# Designing a nanobody against a helical face of a stress-response A/B barrel domain protein

The target is a stress-response A/B barrel domain-containing protein from Actinomycetes, and the binder is a nanobody, a single antibody domain that meets its target mainly through three loops, CDR1 to CDR3. Both the structures and the binding outcomes below are computed from modelled interfaces; none has been measured.

Target sequence: MAIRHLVLRQYKDGVTPQQISELESRTRGLAEIPGILNVITGPNLGLVPRSDGFDNVTLIDLESPDTLRDFIAHPIHKETAALSSQLVERSIILDIALD

Starting nanobody: QVQLQESGGGLVQPGGSLRLSCAASGDISNIVINGWYRQAPGHQRELVAVKLASGFELYTESVKGRFTISRDNARKMVYLQMNSLKPEDTAVYYCNAIKDLGVPGRDAFEDYWGQGTQVTVSS

Predicted structure:
């Protein structure tokens, strides 16, 4: 059962466009981890004004729920998550099954 | 349980150089990021440089090409080499380390900070 792993991020005050670009680049690099089907990350377009202050939407498709455990433990994820912890004020993580 | 101690700050003329040192002690296993931050009076603390465990480095734009972060794991030291110093670099510089706590099934990190060292670049 494939999973869509959704991460909503609000950046800390003072985070610059360069810092955001570096985090997005490293986030896209998560696609190199075995079991990742797709990675999409980018600014919340705000097309509907109910964003609750979230600045970024990141979307990671996983082959299975078991892949999530391997993904979290992977060194590339750990470094990306640690960098994110320095730039991101808060996040929400949601998972949905893909058909 | 990581303790960080900065040294090497001081007064320097514009165009000069300084090397800041950060000595780490305690349980330094699973450090995933080493970093330097600075805070000038009336400003928020800002990221200056980070070095990931993999060796990847990120600098704030105003110091790129002038400052270099490095790490000596055997000596438990992190350095910031600061060249071509400008009055705008005047700040308290803080050493930082991010430890991965290793919680199964989720990300869990802990920040460690030094006491800070003053760098003053006089015109």
């Amino acid at each position: 059962m494939a999973i869509r792993h959704l991460v909503l991020r609000q950046y800390k005050d003072g985070v610059t466009p360069q810092q955001i670009s570096e985090l997005e680049s490293r986030t896209r690099g998560l696609a190199e981890i075995p079991g990742i089907l797709n990675v999409i990350t980018g600014p919340n377009l705000g097309l509907v004004p109910r964003s609750d202050g979230f600045d970024n939407v990141t979307l990671i498709d996983l082959e299975s729920p078991d892949t999530l455990r391997d993904f979290i433990a992977h060194p590339i994820h750990k470094e990306t998550a640690a960098l994110s912890s320095q730039l991101v004020e808060r996040s929400i993580i949601l998972d949905i099954a893909l058909d | 349980q990581v303790q960080l101690q900065e040294s090497g700050g001081g007064l320097v003329q514009p165009g000069g150089s300084l090397r800041l040192s950060c000595a780490a002690s305690g349980d330094i296993s699973n450090i995933v990021i080493n970093g330097w931050y600075r805070q000038a009076p009336g400003h928020q603390r800002e990221l200056v440089a980070v070095k990931l465990a993999s060796g990847f480095e990120l600098y704030t734009e105003s110091v790129k090409g002038r400052f270099t972060i490095s790490r000596d794991n055997a000596r438990k030291m992190v350095y910031l080499q600061m060249n071509s110093l400008k009055p705008e670099d005047t700040a308290v510089y803080y050493c930082n380390a991010i430890k991965d706590l290793g919680v199964p099934g989720r990300d869990a990190f802990e920040d460690y900070w030094g006491q800070g060292t003053q760098v003053t670049v006089s015109s």

Residues are numbered sequentially along each chain as shown, not by an antibody scheme.

## The site

The binding site lies on target helices. One part holds Q18, Q19, E22 and R26; another runs from H77 to L87, with R69 and I72 nearby. It is a mixed surface: acids at E22 and E79, bases at R26 and K78, and a small, greasy patch at A81, A82 and L83, with Q86 beside it.

In the starting model, each binder loop has its own share of this surface. V32 and I33 of CDR1 rest on the target's A82, and I33 also reaches L83. In CDR2, A53 and S54 hydrogen-bond to E79, S54 through both its backbone and its side chain, while L52, F56 and L58 lie against E22, R26 and E79. In CDR3, D100 forms a salt bridge with K78, D107 hydrogen-bonds to H77, I98 touches Q86, and F109 covers A81 and A82. The framework residue Y37 adds a hydrogen bond to Q86.

Each design below is compared with the best design so far.

## I98->V

On the predictions, I'd call I98->V a winner for binding the target. Residue 98 sits in CDR3, where isoleucine packs against the target's Q86. Valine, one carbon shorter and still greasy, keeps that contact, although the binder's D100 loses its packing on K78. A slightly smaller side chain may simply fit better beside Q86. The mutation is carried forward, so V98 is now part of the best design so far.

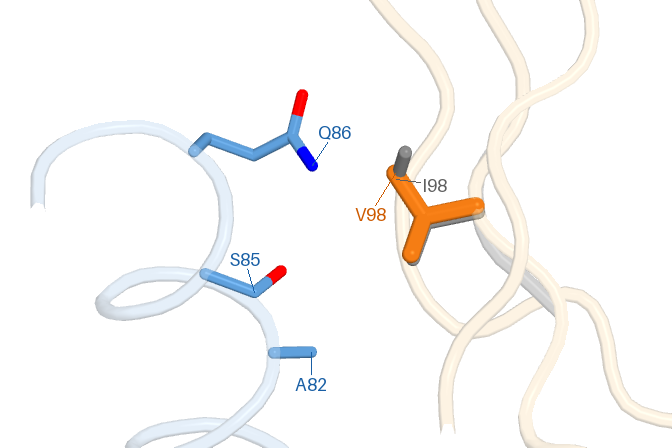
Close-up of I98->V, with the old side chain in gray, the new one in orange and target residues A82, S85 and Q86 in blue. Each close-up shows one of several predicted models, with close polar atoms joined by dashes; some don't hold up in repeat predictions, and the text doesn't count them.

## L52->W with D107->S

With L52->W and D107->S in place, the target is predicted to be engaged far worse than by the best design so far. Before the change, L52 in CDR2 packs on E79, and D107 in CDR3 hydrogen-bonds to H77 and packs on H77 and A81. The model places neither replacement reliably. Tryptophan is much bulkier than leucine, and serine lacks aspartate's negative charge; either could be harmful, and this pair cannot say which matters more. Neither mutation is kept.

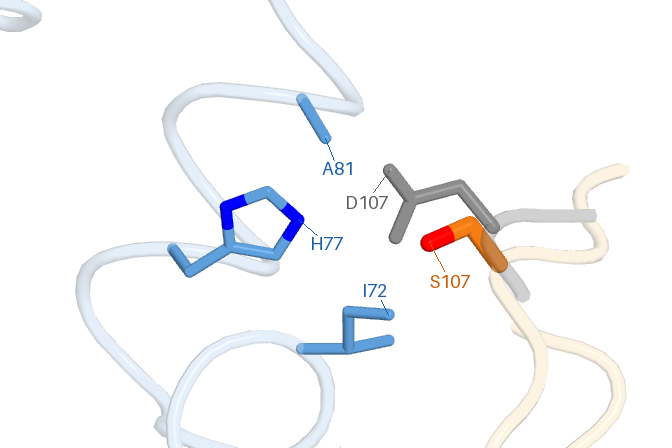
Close-up of D107->S, laid onto the earlier design's pose, with target residues I72, H77 and A81.

## V98->T

Here V98->T is examined, and predicted binding to the target is greatly diminished by it. V98 packs on Q86, whereas the model finds no dependable position for T98. Threonine is close to valine in size but swaps a methyl group for a hydroxyl, so the likely problem is polarity at a spot that favors a greasy side chain. V98 stays.

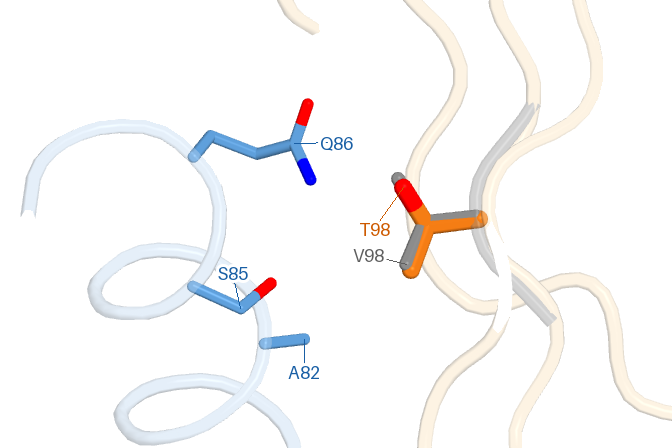
Close-up of V98->T, laid onto the earlier design's pose, with target residues A82, S85 and Q86.

## I33->L with F109->I

Once I33->L and F109->I are introduced, the binder is predicted to become neither tighter nor weaker, to any clear degree. In CDR1, L33 keeps the contact with A82 and adds one with Q86. In CDR3, I109 still touches A81 but gives up A82, which the flat ring of F109 had also covered. Around them, V98 shifts from Q86 to A82, D100 regains its packing on K78, and D107 loses both its hydrogen bond to H77 and its contact with A81. Gains and losses may offset each other, but the pair does not show what each mutation contributes. The best design so far keeps I33 and F109.

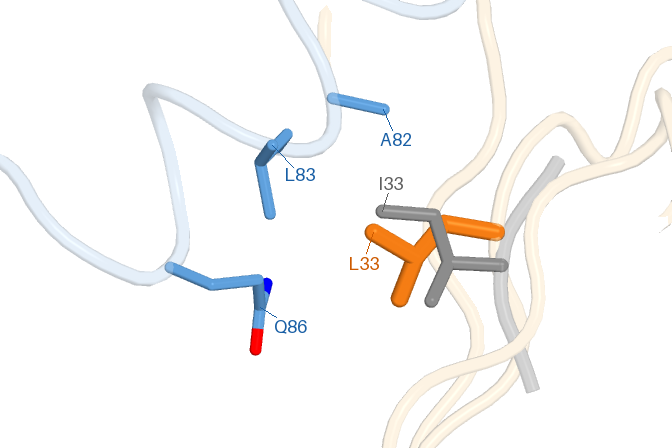
Close-up of I33->L, with target residues A82, L83 and Q86.

## G105->S

I'd call G105->S neutral for predicted binding to the target. Residue 105 is in CDR3, at the margin of the interface, and comes only marginally near I72 whether it is glycine or serine. The one new contact is remote: the binder's Q44, in the framework, now packs on the target's D13. A small polar side chain with so little to touch would be expected to change little. The mutation is not carried forward.

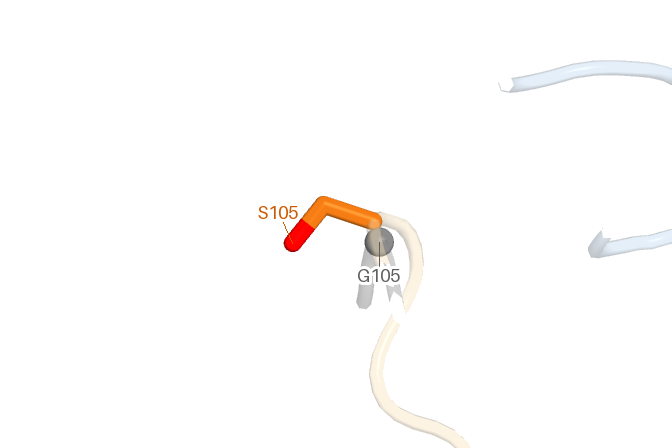
Close-up of G105->S, with no target residue close enough to be drawn.

## D107->P

With D107->P in place, the model predicts that the target is engaged far worse than by the best design so far. D107 hydrogen-bonds to H77 and packs on H77 and A81, but P107 has no pose that can be trusted. Proline carries no charge and its side chain cannot form a hydrogen bond, so losing the aspartate's polar contact is a reasonable explanation. Proline also stiffens the backbone, which may disturb the loop. D107 is retained.

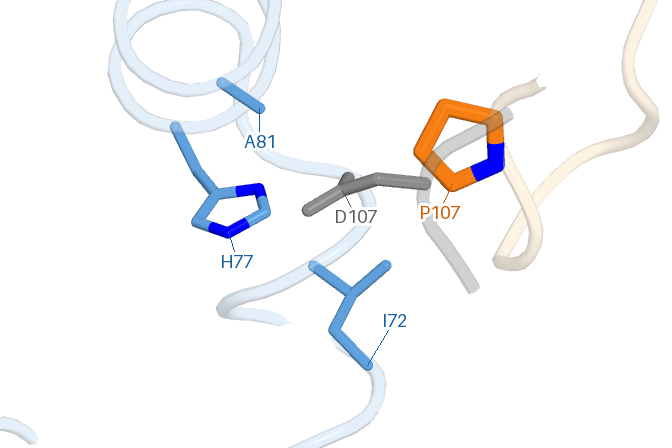
Close-up of D107->P, with target residues I72, H77 and A81.

## L52->F

Here L52->F is examined on its own, and predicted binding to the target is strongly diminished by it. L52 packs on E79 from CDR2, and the model cannot settle F52 there. Phenylalanine is also greasy, so loss of greasiness is not the issue; its larger, rigid ring may be too big for the space. That reading also suits the earlier design with tryptophan here, although D107 changed there too. L52 remains.

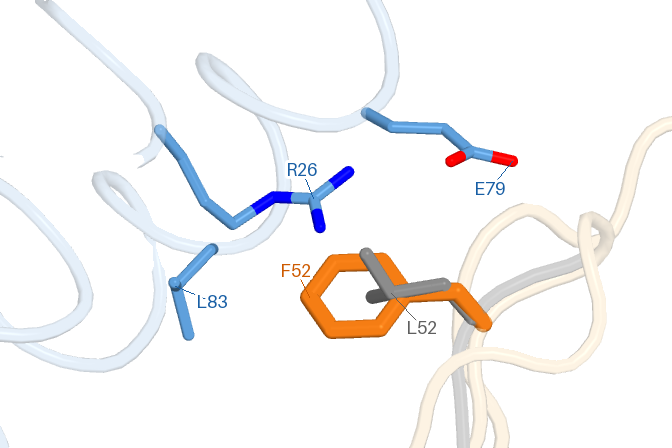
Close-up of L52->F, with target residues R26, E79 and L83.

## I33->A

Once I33->A is introduced, the binder is predicted to be about as tight as before. Alanine cuts the CDR1 side chain back to a single methyl group, and its contact with A82 disappears. V98 also leaves Q86, D107 leaves A81 and F109 leaves A82. In return, L52 reaches L83 and D107 forms a salt bridge with K78. These new contacts may make up for the lost packing, which suggests that the interface can adjust to a smaller residue here. The best design so far still has I33.

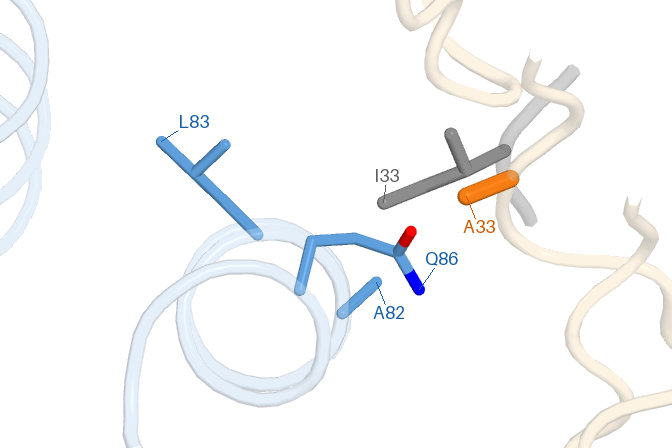
Close-up of I33->A, with target residues A82, L83 and Q86.

## S54->Y with F56->H

I'd call S54->Y with F56->H a clear loser for predicted binding to the target, with a large drop. Both residues are in CDR2. S54 hydrogen-bonds to E79 through its backbone and its side chain, and F56 packs on E22 and R26. Neither new side chain receives a reliable placement. Tyrosine is far larger than serine, and histidine is smaller and more polar than phenylalanine, so either swap could do damage. The two effects cannot be separated here, and both original residues stay.

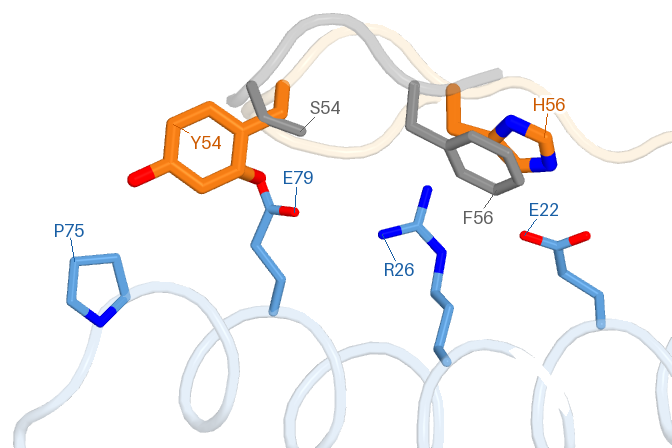
Close-up of S54->Y and F56->H, with target residues E22, R26, P75 and E79.

## F109->W

With F109->W in place, the target is predicted to be engaged far worse than by the best design so far. F109 lies over A81 and A82, two of the smallest side chains on the target. The model has no convincing position for W109. Both residues are aromatic, so the extra bulk of tryptophan is the likelier fault. F109 is kept.

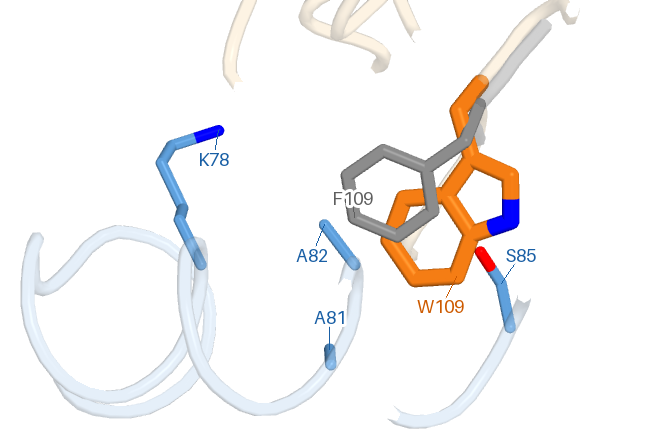
Close-up of F109->W, with target residues K78, A81, A82 and S85.

## I33->W

Here I33->W is examined, and predicted binding to the target is severely diminished by it. I33 packs on A82, but the model leaves W33 without a credible pose. The same position accepted alanine with little predicted change, so a lack of contact is unlikely to be the trouble; excess size is a better guess. The mutation is dropped.

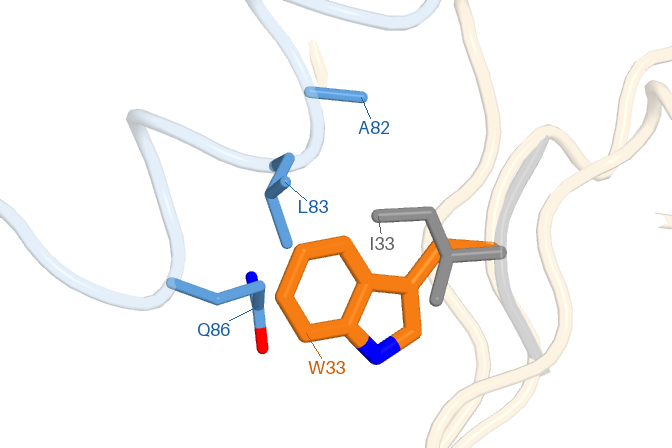
Close-up of I33->W, laid onto the earlier design's pose, with target residues A82, L83 and Q86.

## N96->K with D111->S

Once N96->K and D111->S are introduced, the binder is predicted to become far weaker. Both residues belong to CDR3. N96 only grazes Q86, while D111 hydrogen-bonds to it. Neither replacement can be positioned with confidence. Lysine brings length and a positive charge, and serine gives up the acid; the pair does not reveal which change costs more. Neither is adopted.

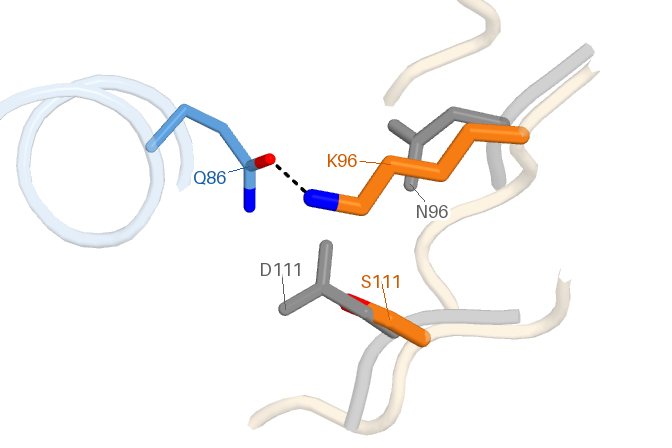
Close-up of N96->K and D111->S, with target residue Q86.

## D111->E

I'd call D111->E a loser for predicted binding to the target, and by a wide margin. D111 hydrogen-bonds to Q86, and the model offers no firm placement for E111. Glutamate has the same charge and is only one carbon longer, so charge alone does not seem to be enough; the length of the side chain probably matters too. D111 stays.

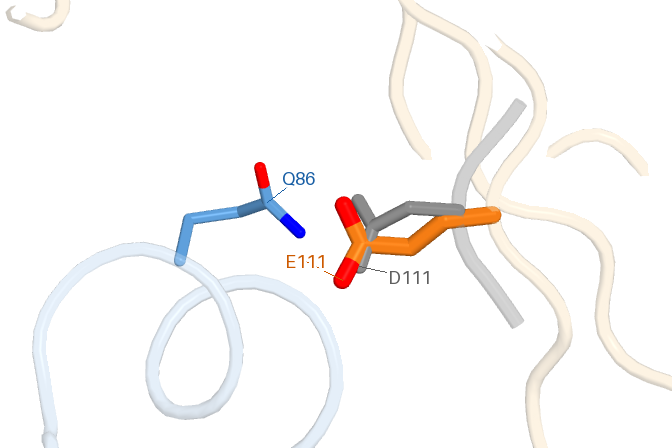
Close-up of D111->E, with target residue Q86.

## I33->L

With I33->L in place, the target is predicted to be engaged better than by the best design so far. L33 holds the contact with A82 and adds Q86, while D100 packs on K78 again. Leucine has the same number of carbons as isoleucine but branches farther out, which may help it span both target residues. When F109->I accompanied this mutation, no clear gain appeared, which hints that the isoleucine at 109 cancelled the benefit. L33 joins V98 in the best design so far.

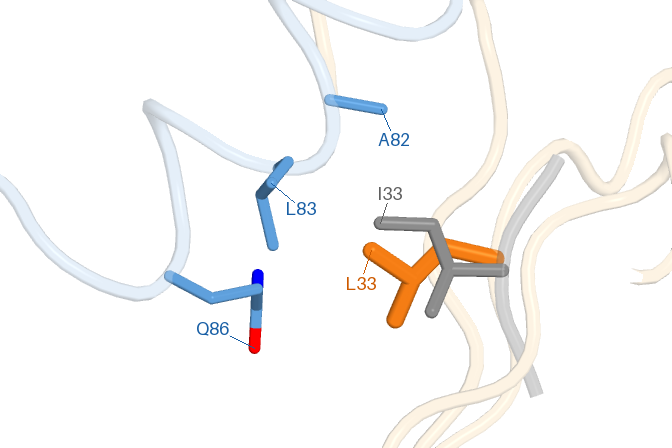
Close-up of I33->L, with target residues A82, L83 and Q86.

## N30->R with Y59->Q

Here N30->R and Y59->Q are examined together, and predicted binding to the target is enhanced by the pair. N30, in CDR1, has no steady contact with the target, and neither does R30. At the edge of CDR2, residue 59 remains only marginally close to Q18 as either tyrosine or glutamine. The contacts therefore do not explain the gain, and it cannot be assigned to one mutation. Both are carried forward.

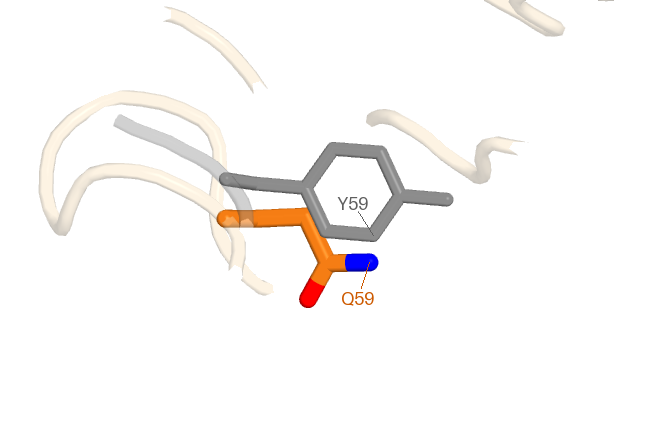
Close-up of Y59->Q, with no target residue close enough to be drawn.

## L58->S

Once L58->S is introduced, the binder is predicted to become much weaker. L58, in CDR2, packs against E22, and the model gives S58 no secure position. Serine is shorter and polar, so it probably cannot replace leucine's packing, which can use the carbon part of the glutamate side chain. L58 is kept.

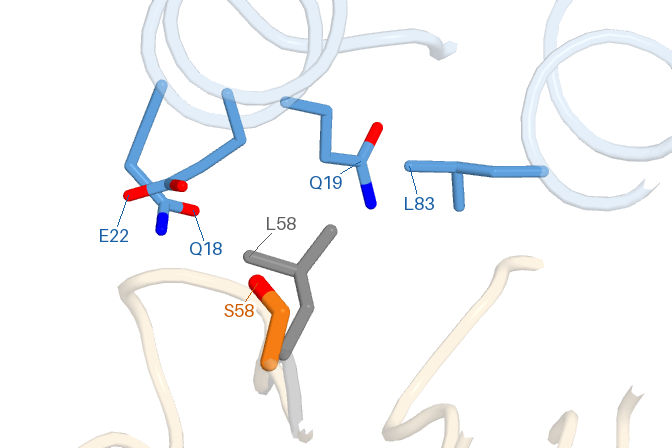
Close-up of L58->S, laid onto the earlier design's pose, with target residues Q18, Q19, E22 and L83.

## S54->Y

I'd call S54->Y, now without a change at 56, a loser for predicted binding to the target; the drop is plain but not among the largest. Y54 keeps the backbone hydrogen bond to E79 and packs on P75 and E79, but the side-chain hydrogen bond made by serine is gone. The added packing apparently does not repay that loss. The larger drop seen with F56->H suggests that the histidine also hurts, though the two designs were built on different backgrounds. S54 stays.

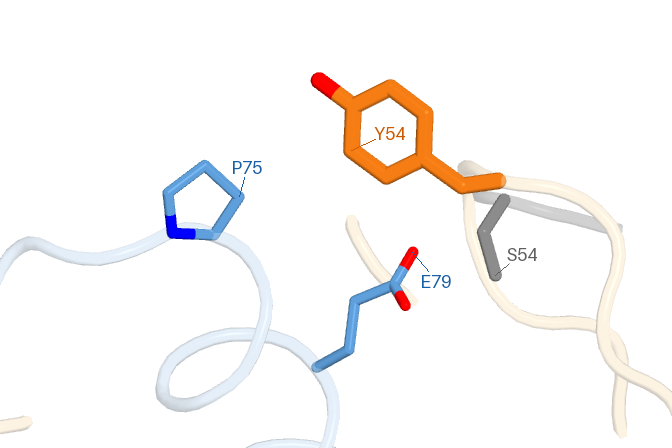
Close-up of S54->Y, with target residues P75 and E79.

## R106->E

With R106->E in place, the target is predicted to be engaged far worse than by the best design so far. R106, in CDR3, lies only at the fringe of I72 and K78, and E106 has no steady contact at all. The losses appear elsewhere: L33 leaves L83, L52 leaves R26, and the backbone hydrogen bond from A53 to E79 disappears. The mutation reverses a charge, but an acid near K78 might have been expected to help, so the contacts leave the cause open. R106 is retained.

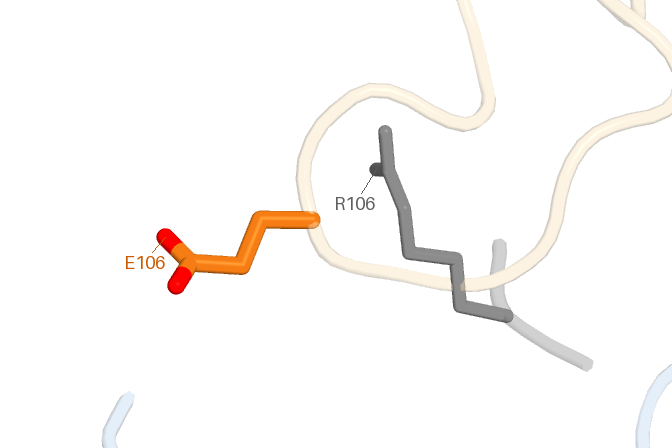
Close-up of R106->E, with the old binder laid onto the new pose and no target residue close enough to be drawn.

## L33->I with V98->I

Here L33->I and V98->I are examined together, and predicted binding to the target is greatly diminished by them. They restore the starting residues at both positions while R30 and Q59 remain. L33 packs on A82, L83 and Q86, and V98 packs on Q86; neither isoleucine is placed dependably. The result agrees with the separate gains from leucine and valine, though it does not divide the loss between them. Both reversals are rejected.

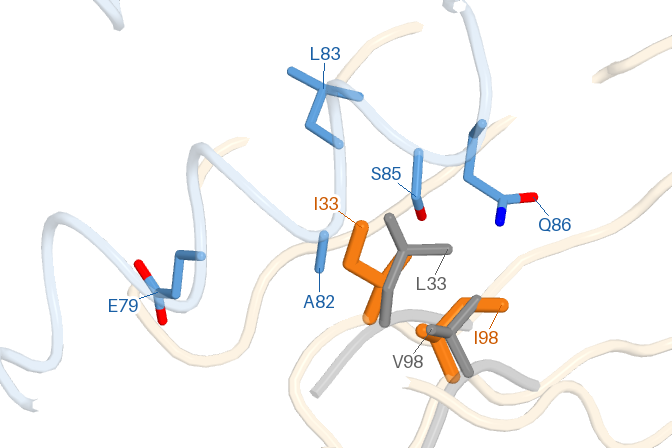
Close-up of L33->I and V98->I, with target residues E79, A82, L83, S85 and Q86.

## The final design

The overall best design carries four mutations from the start: N30->R, I33->L, Y59->Q and I98->V. It is predicted to bind far better than the starting nanobody, although confidence in its modelled interface is only moderate.

Final nanobody: QVQLQESGGGLVQPGGSLRLSCAASGDISRIVLNGWYRQAPGHQRELVAVKLASGFELQTESVKGRFTISRDNARKMVYLQMNSLKPEDTAVYYCNAVKDLGVPGRDAFEDYWGQGTQVTVSS

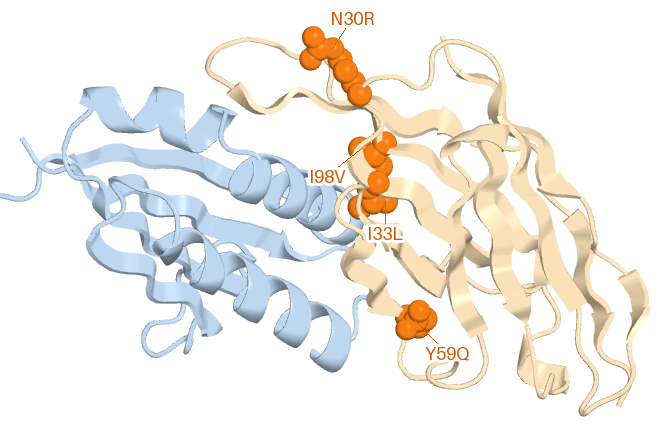
The whole final complex, with the target in pale blue, the binder in pale orange and the side chains that differ from the start as orange spheres.

## What this target wants from a binder

The predictions favor a compact, greasy center flanked by well-placed polar contacts. Over the target's A82, L83 and Q86, position 33 favors leucine; alanine is tolerated relative to isoleucine, but tryptophan is not. Position 98 favors valine: threonine is costly, and isoleucine is the weaker choice in the starting background. At 109, phenylalanine suits the alanine patch, tryptophan appears too large, and isoleucine brings no clear gain even when paired with the favorable L33.

In CDR2, leucine is favored at 52 and 58. A larger aromatic residue at 52 or a small polar one at 58 is best avoided. Serine at 54 can hydrogen-bond to E79 through its side chain as well as its backbone, and tyrosine does not make up for losing the former. Phenylalanine at 56 packs on R26 in the final model, but histidine was tried there only alongside S54->Y, so the case for phenylalanine is less certain.

In CDR3, aspartate is favored at 107, facing H77 and K78, and at 111, near Q86. Proline at 107 is predicted to be costly, and so is glutamate at 111, where the right charge does not seem to be enough without the right length. Arginine at 106 is also worth keeping, even though its direct contacts are slight and its role is unclear. Arginine at 30 and glutamine at 59 help as a pair, for reasons the contacts do not show.

The broad lesson is to fill the small greasy patch without overfilling it, keep the hydrogen bonds to E79, H77 and Q86, and treat even a one-carbon change at these positions as a real change.